Scientist: The target is a metalloregulator ArsR/SmtB family transcription factor from Thermodesulfobacteriaceae.

Target sequence: MDLIRLTKVLKALSDPTRLEIVALLSFRPHCVCELVNIIGFSQPTISRHLQVLTDAGITSFEKSKFFIIYKLSPKDEFTHKILDTLLEELKKQGLYDEIISKTTPNSQFLFQSLKTNTLKEGGSA

Starting nanobody, numbered sequentially along the chain: QVQLQESGGGLVQPGGSLRLSCAASGTTISKHLMGWYRQAPGKERELVASIYVDGFIDYAESVEGRFTISRDNVKNTLYLQMNSLKPEDTAMYYCRDMISGSWGQGTQVTVSS

Computed backbone of the complex, before any changes:
């Protein structure tokens, strides 16, 4: 791990919205539309945050017919350690549970429908 | 300290079944993204199955329909039921806490032709 790589990881995690996204992705995978509905920012804003996380080697994605599905995928030991520390701190402060409480049955229903090959658009807002 | 101990590996014939277990301490399996990985000789470790905090499960395409990941939160133990085993499933199998990055020591699965 060089200084550029280390700095990129720290910068990617130094944002409240990106910490929310990390917590949500530790709970389950999400498409961009689900994150928009949960967090409440615009789709371009959420997509930009996801790009920052992906470029830092914190998340990855898969294309699934009509949707891009994001997952946590830390690339190295440092990223694992910092994510573990951050998620544990979010849990200690009660912030993890607050964030996860936003994952209502509606967001789970939408993702599960797409996973079962039900052809619904993930554009509910 | 997270400690993960795999067991249940062995030698089986093609078409056979094995159940792997991963006993965990220093972490609560139900609160972490957990997974099974495997490494065949000369190859990189690959994710086989994962289970998320809310119970969402994801499988590698090569094992979907044949393998089942599960957890017992009382025993704090992760399982991998492997059915319809093929020679290409031969590998060292590892349990992992996918957040902390902690690995178990592995258990060997060998599917003889």
């Amino acid at each position: 791990m060089d200084l550029i790589r280390l700095t990129k990881v720290l910068k990617a995690l130094s944002d409240p919205t990106r910490l929310e996204i990390v917590a949500l992705l530790s709970f389950r995978p999400h498409c961009v539309c689900e994150l928009v509905n949960i967090i409440g920012f615009s789709q371009p804003t959420i997509s930009r945050h996801l790009q920052v996380l992906t470029d830092a080697g914190i998340t990855s994605f898969e294309k699934s017919k009509f949707f891009i599905i994001y997952k946590l995928s830390p690339k190295d030991e440092f990223t694992h350690k910092i994510l573990d520390t951050l998620l544990e701190e979010l849990k200690k402060q009660g912030l993890y549970d607050e964030i996860i409480s936003k994952t209502t049955p509606n967001s789970q229903f939408l993702f599960q429908s797409l996973k079962t090959n039900t052809l619904k658009e993930g554009g509910s807002a | 300290q997270v400690q993960l101990q795999e067991s249940g590996g062995g030698l089986v014939q093609p078409g056979g079944s094995l159940r792997l277990s991963c006993a965990a301490s220093g972490t609560t399996i139900s609160k972490h993204l957990m997974g099974w990985y495997r490494q065949a000789p000369g190859k990189e470790r690959e994710l086989v199955a994962s289970i998320y905090v809310d119970g969402f499960i994801d499988y590698a395409e090569s094992v979907e329909g044949r393998f089942t990941i599960s957890r017992d939160n009382v025993k704090n133990t992760l399982y991998l039921q492997m059915n319809s085993l093929k020679p290409e499933d031969t590998a060292m199998y590892y349990c992992r806490d996918m957040i902390s990055g902690s690995w178990g020591q592995g258990t060997q699965v060998t599917v003889s032709s």

The structures and binding effects discussed here, however plausible, are computed rather than measured.

The first round makes the binder replacements D54S and F56Y. What is your best estimate: do they strengthen, weaken or preserve binding?

Colleague: They strengthen it, by this prediction, and become part of the working design. Binder S54 gives up the aspartate's salt bridge to target R28, but keeps the backbone pairing with F27, adds a hydrogen bond to that residue's backbone and touches P105. Binder Y56 stays on target P29 and trades K115 for R28, L110 and L114. The pose shifts, and either replacement could be responsible.

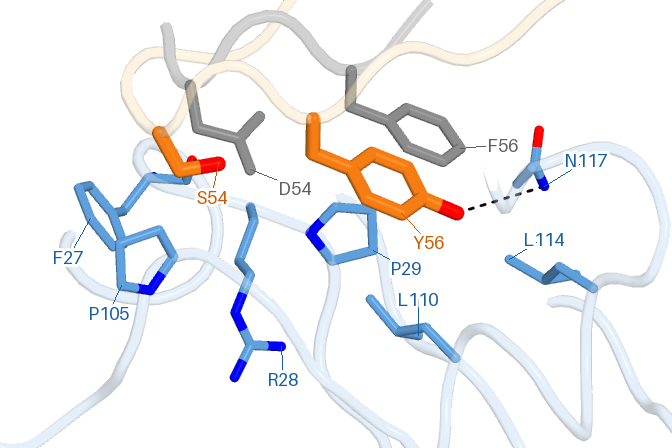
D54S and F56Y near target F27, R28, P29 and L110, with old side chains gray, new ones orange and target residues blue. Here and below, any dashes link polar atoms that lie close in one sampled model; only those that persist from model to model count as bonds in the text.

Scientist: Next come Y52H and Y59T. What happens to binding?

Colleague: Predicted binding decreases sharply. Binder H52 still lies against target F27, R28 and P29, while position 59 exchanges a faint touch on target N117 for a backbone hydrogen bond with K115 in a shifted pose. Those contacts don't explain the loss, though the smaller, more polar histidine may cover the patch less well.

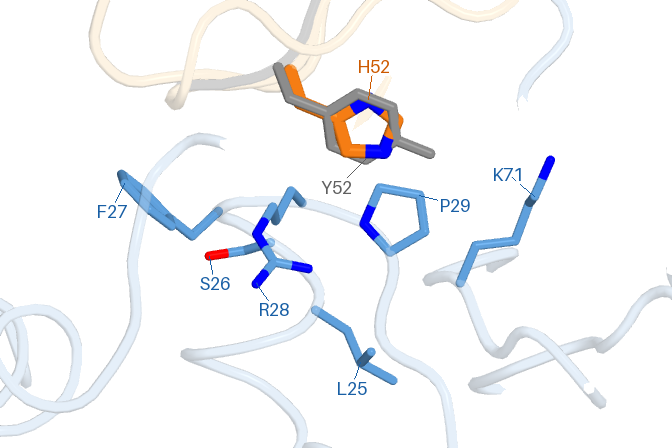
Y52H beside target F27, R28 and P29.

Scientist: Can you tell me whether Y52A makes this a weaker binder?

Colleague: Yes, a far weaker one in the prediction. The binder's tyrosine spreads its ring over target F27, R28 and P29, where a helix gives way to a loop. Alanine offers only a methyl group, probably too little to cover that surface, and the variant has no reliable placement on the target.

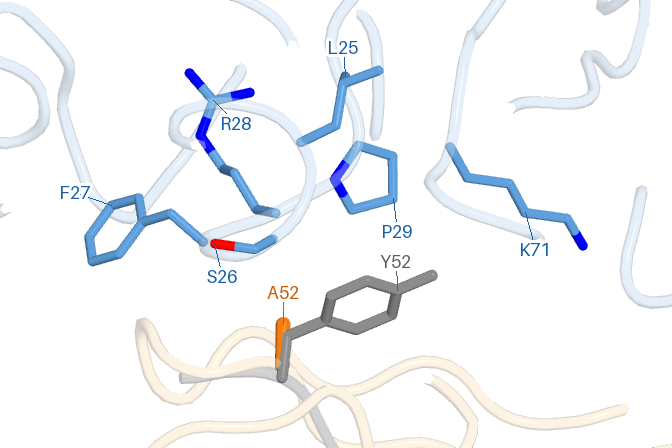
Y52A with the target stretch from L25 to P29.

Scientist: Would Y52I with G101S be worth keeping for binding purposes?

Colleague: No, computed binding declines steeply, and no trustworthy complex emerges. Isoleucine is hydrophobic, but its branched shape may be a poor substitute for a flat ring on target F27 and P29. Binder G101 only grazes target H80 beforehand, yet serine there could share the blame.

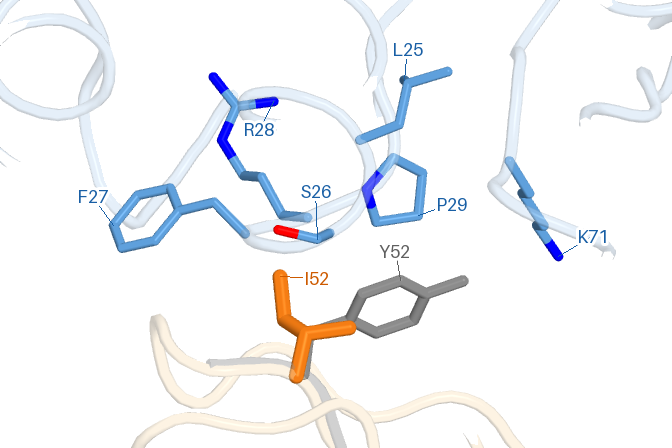
Y52I laid onto the earlier design's pose, near target F27, R28 and P29.

Scientist: Would I99Y be preferred over the working design for engaging the target?

Colleague: No, the working design is predicted to bind far better. Binder I99, in CDR3, rests against D84 and L87 on a target helix, and its backbone hydrogen-bonds to H80. With tyrosine, the binding arrangement becomes uncertain. The longer, rigid side chain may not fit where isoleucine does.

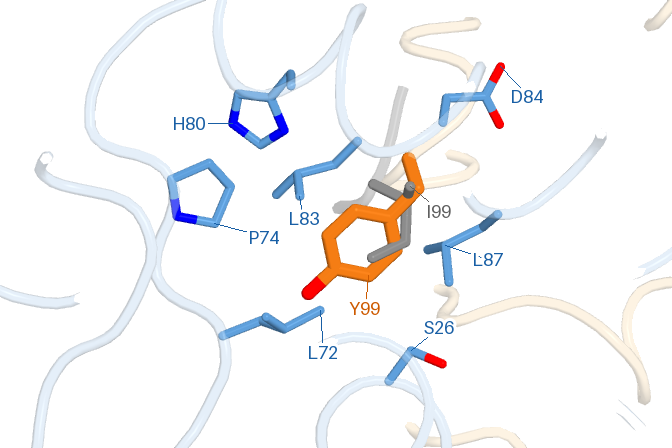
I99Y beside target H80, L83, D84 and L87.

Scientist: Is Y52F with Y56F an upgrade or a downgrade?

Colleague: A predicted downgrade. Both binder rings lose their hydroxyl, and the pose moves. Binder F52 retains target F27, R28 and P29, while F56 holds P29 and L110 but loses R28 and L114. The setback is milder than with the other replacements at 52 so far, suggesting that the six-membered ring matters, but the two hydroxyls' contributions can't be separated.

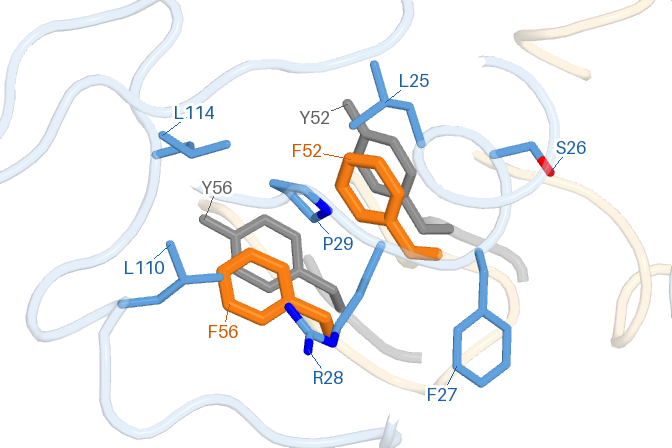
Y52F and Y56F among target F27, R28, P29, L110 and L114.

Scientist: What is your estimate for S54K with I99W: is binding strengthened, weakened or preserved?

Colleague: Greatly weakened, by this estimate, with no dependable structure to inspect. Lysine replaces the small binder serine bonded to target F27 and could bring a positive charge near target R28. Tryptophan puts a bulky double ring where binder I99 meets target D84 and L87. Either might disrupt the fit.

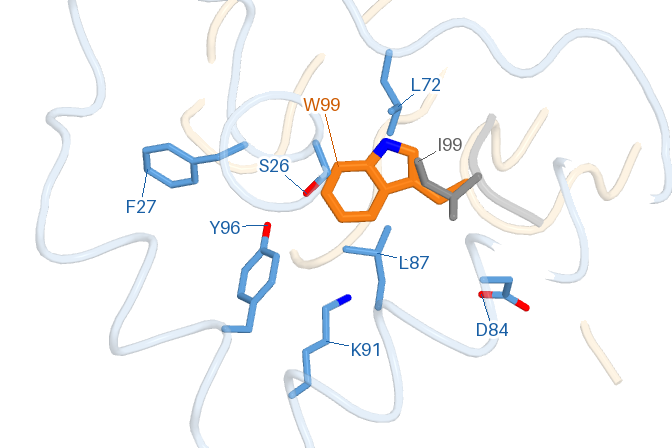
I99W laid onto the earlier design's pose, near target D84, L87 and K91.

Scientist: Suppose D58Q and S100A go in. What happens to binding?

Colleague: It is predicted to decrease. Binder D58 forms a salt bridge with K71 on a target strand, whereas neutral glutamine only brushes K71, P29 and L114 in an altered pose. Binder position 100 touches target D84 as either serine or alanine. The lost charge pair is the likelier cause, although it isn't tested alone.

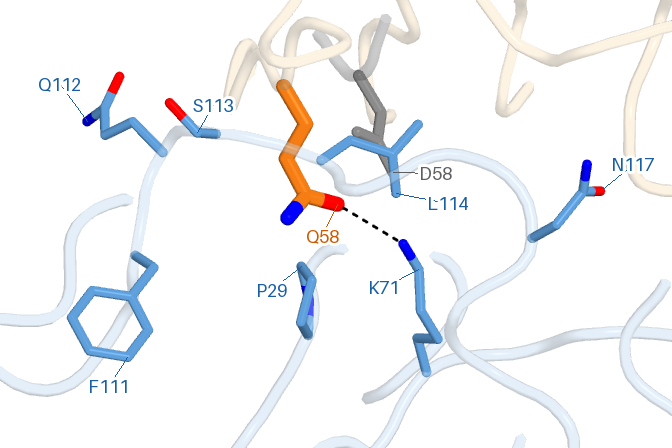
D58Q near target P29, K71 and L114.

Scientist: I wonder whether V53P makes this a weaker binder.

Colleague: Not weaker; stronger, in fact, as modelled, so it joins the working design. Binder P53 sits against target F27 just as valine does, but the pose adjusts and binder S54 gains contact with target R28. Proline restricts the backbone, so it may hold CDR2 in a shape that suits this stretch of the target.

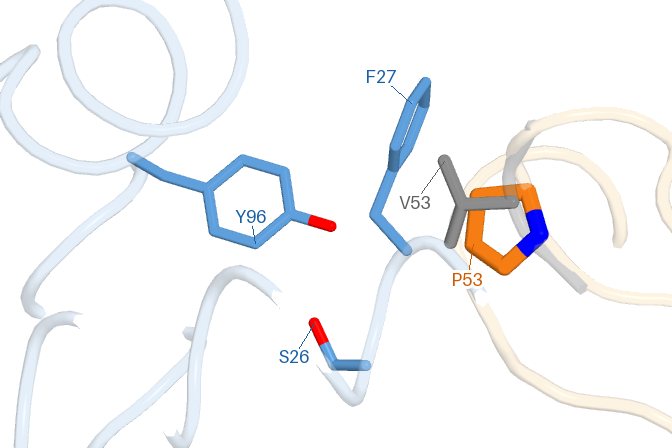
V53P beside target S26, F27 and Y96.

Scientist: If Y56R and R96K were adopted, would they be worth keeping?

Colleague: No, expected binding falls heavily, and the binder can't be placed with confidence. In the working design, binder Y56 lies on target P29 and L110, nonpolar partners that may suit a ring better than a charged arginine. Binder R96 hydrogen-bonds to target H80, which the shorter lysine might not manage. Either could account for the fall.

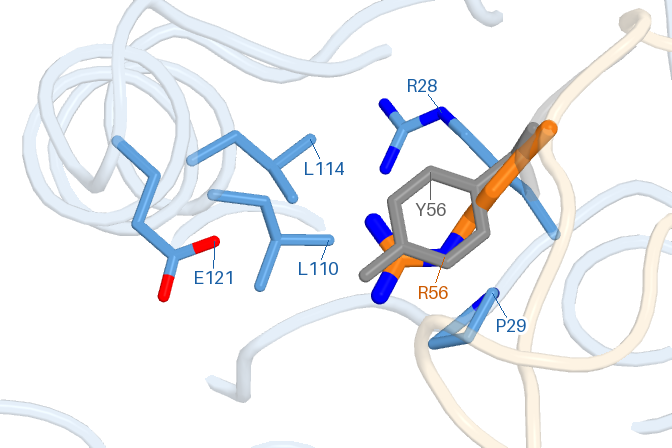
Y56R near target R28, P29 and L110.

Scientist: Would the H32Y variant be preferred over the working design?

Colleague: No, the working design binds much better in the prediction. Tyrosine in the binder's CDR1 keeps histidine's hydrogen bond to target E88 and adds packing there, and binder Y56 picks up target Q112. But the pose changes, and binder I99 comes away from target L87. That hydrophobic contact may be worth more than the additions.

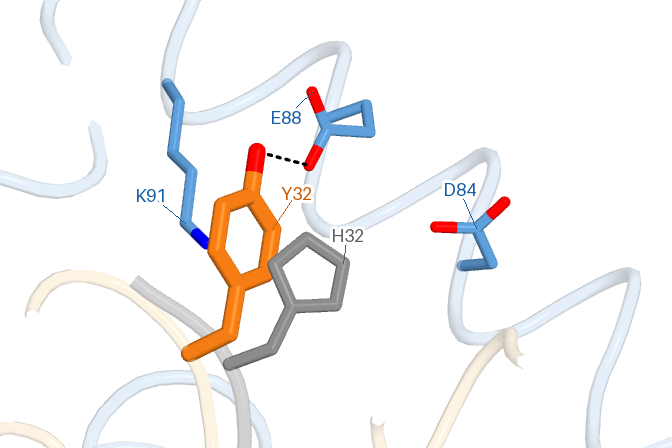
H32Y beside target D84, E88 and K91.

Scientist: For binding, is Y52S with I57L an upgrade or a downgrade?

Colleague: A large downgrade, as computed, leaving no credible pose. Serine is small and polar, and unlikely to replace the binder tyrosine's coverage of target F27, R28 and P29. Binder I57 has no consistent target contact to lose, so suspicion falls mainly on position 52.

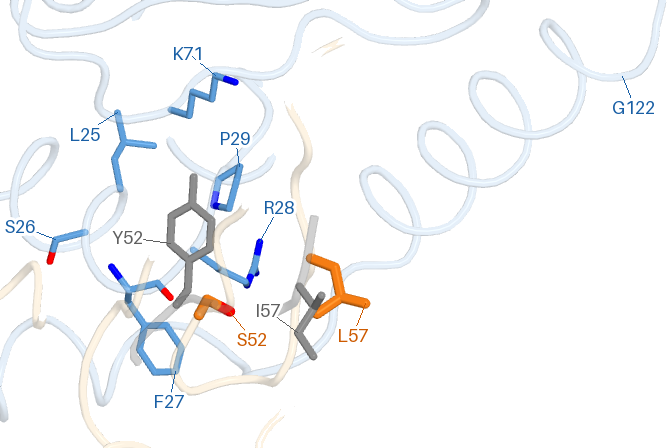
Y52S and I57L with target F27, R28, P29 and G122.

Scientist: Would you estimate that S54E with I99T strengthens, weakens or preserves binding?

Colleague: Weakens it severely, by this estimate, and the new contacts are unresolved. Glutamate could in principle pair with target R28, but may be too long for binder S54's place against F27 and P105. Threonine keeps binder I99's branching while offering less nonpolar surface to target L87. Their effects can't be told apart.

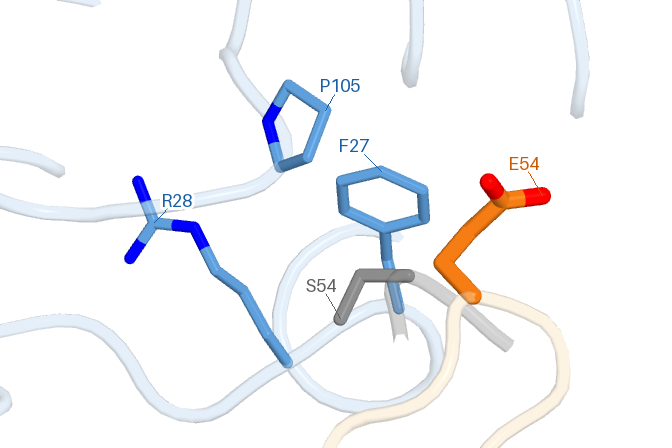
S54E beside target F27, R28 and P105.

Scientist: What happens to binding with I99V alone?

Colleague: Predicted binding drops sharply, and the complex has no convincing arrangement. Valine is branched and hydrophobic like isoleucine, just one carbon smaller. Together with the tyrosine result, this suggests that binder position 99 needs a closely matched size and shape against target D84 and L87.

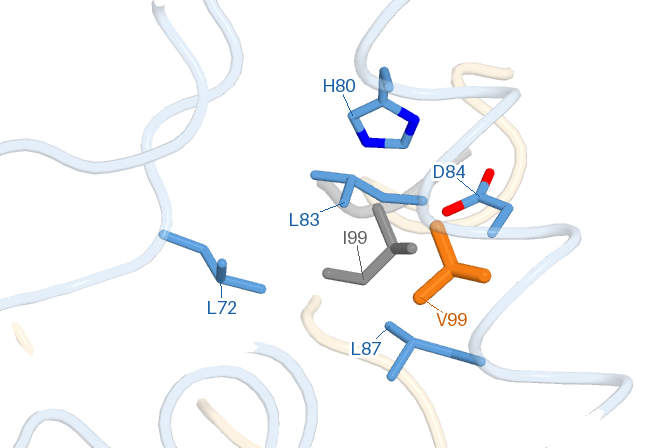
I99V near target L72, L83, D84 and L87.

Scientist: Might Y56I with S100M make this a weaker binder?

Colleague: Yes, much weaker, according to the prediction, with no reliable docking position. Isoleucine removes the binder's flat ring from target P29 and L110. Methionine puts a long, nonpolar chain where a small serine meets the target's acidic D84. Both are plausible mismatches.

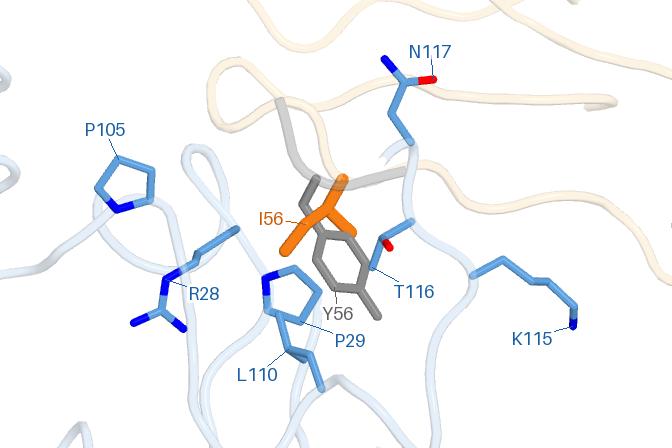
Y56I among target R28, P29, P105 and L110.

Scientist: Would H32Y together with M98P be worth keeping?

Colleague: No, modelled binding declines greatly. Binder Y32 retains the hydrogen bond to target E88, and position 98 only skims the target before and after. In the shifted pose, binder R96 gains a salt bridge to target E77, but I99 leaves target L87 and S100 leaves D84. H32Y alone also loses the L87 contact, so proline need not be the cause.

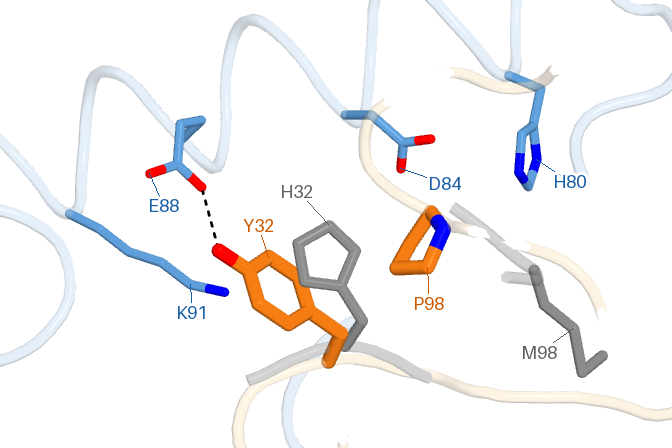
H32Y and M98P with target H80, D84, E88 and K91.

Scientist: Would I57L by itself be preferred over the working design?

Colleague: No; they are predicted to bind about equally, so I57 stays. The pose moves, and binder position 57 goes from no lasting contact to a glancing one with target K120 and E121. That tolerance points to Y52S as the source of the loss when the two are paired.

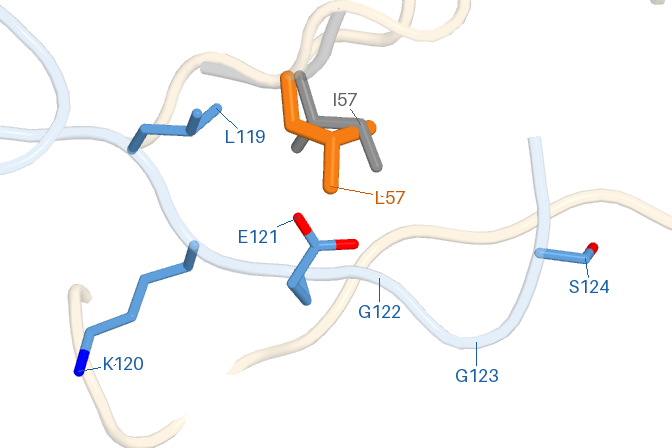
I57L near target L119, K120 and E121.

Scientist: Is K31G with L33I an upgrade or a downgrade?

Colleague: A predicted upgrade, and both enter the working design. Binder position 31 hydrogen-bonds to target K91 through its backbone, so glycine keeps that bond while removing a positive charge that may be unwelcome near K91. Binder I33 settles against target S26 and L72, where leucine has no regular contact, and P53 also gains target S26. Isoleucine's different branching may fit better, but neither replacement can claim the gain alone.

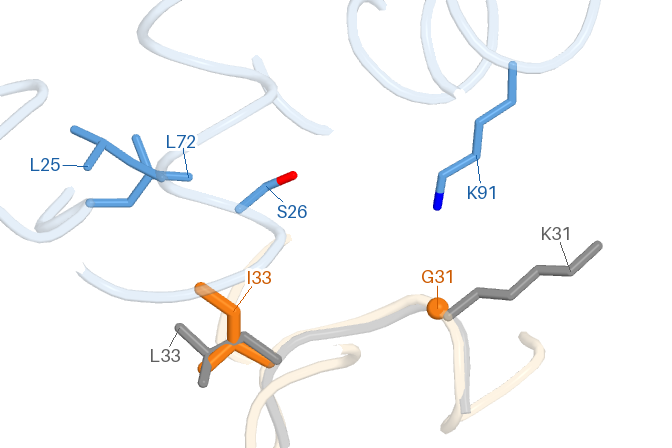
K31G and L33I with target L25, S26, L72 and K91.

Scientist: And your best estimate for Y52H with Y56N: stronger, weaker or preserved binding?

Colleague: Far weaker, by this estimate, and no pose is dependable. Binder Y52 covers target F27, R28 and P29, and Y56 also leans on P29. Smaller, more polar residues at both positions probably strip away much of the packing around that proline.

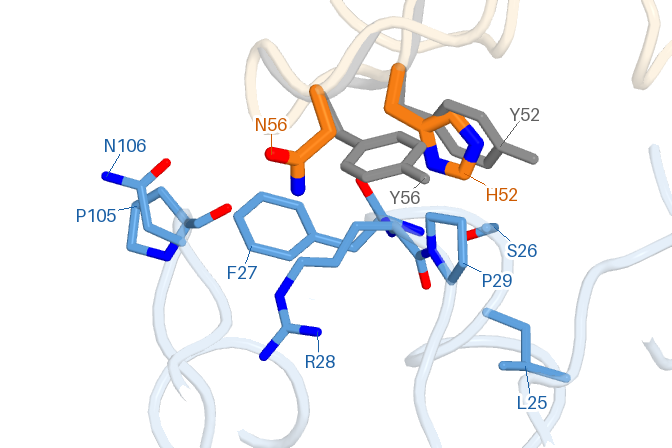
Y52H and Y56N laid onto the earlier design's pose, near target F27, R28 and P29.

Scientist: Which design comes out best overall?

Colleague: The one carrying K31G, L33I, V53P, D54S and F56Y. It is predicted to bind far better than the starting nanobody, with a confidently modelled interface.

Final sequence: QVQLQESGGGLVQPGGSLRLSCAASGTTISGHIMGWYRQAPGKERELVASIYPSGYIDYAESVEGRFTISRDNVKNTLYLQMNSLKPEDTAMYYCRDMISGSWGQGTQVTVSS

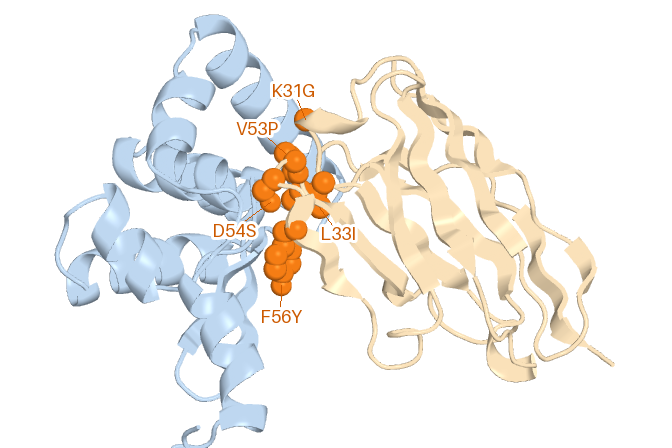
The whole final complex, with the target pale blue, the binder pale orange and side chains that differ from the start as orange spheres.

Scientist: So what does this target want from a binder?

Colleague: The predictions favor a close fit at two patches. At target F27, R28 and P29, they favor a binder CDR2 with tyrosine rings at 52 and 56, proline at 53, and a small hydrogen-bonding serine at 54, supported by an acidic D58 facing target K71. At the target helix bearing H80, D84 and L87, they favor isoleucine at binder position 99, with R96 and the CDR3 backbone bonding to H80 and a small S100 against D84. In CDR1, the preferred combination is G31 bonding through its backbone to target K91, histidine at 32, and I33 against target S26 and L72.

They argue against losing the large ring at binder 52, making 99 larger or smaller, and putting tyrosine at 32. Nonaromatic residues at 56, long charged ones at 54 and a neutral residue at 58 also look unfavorable, though that evidence, like that for 31, 33, 96 and 100, comes only from paired replacements.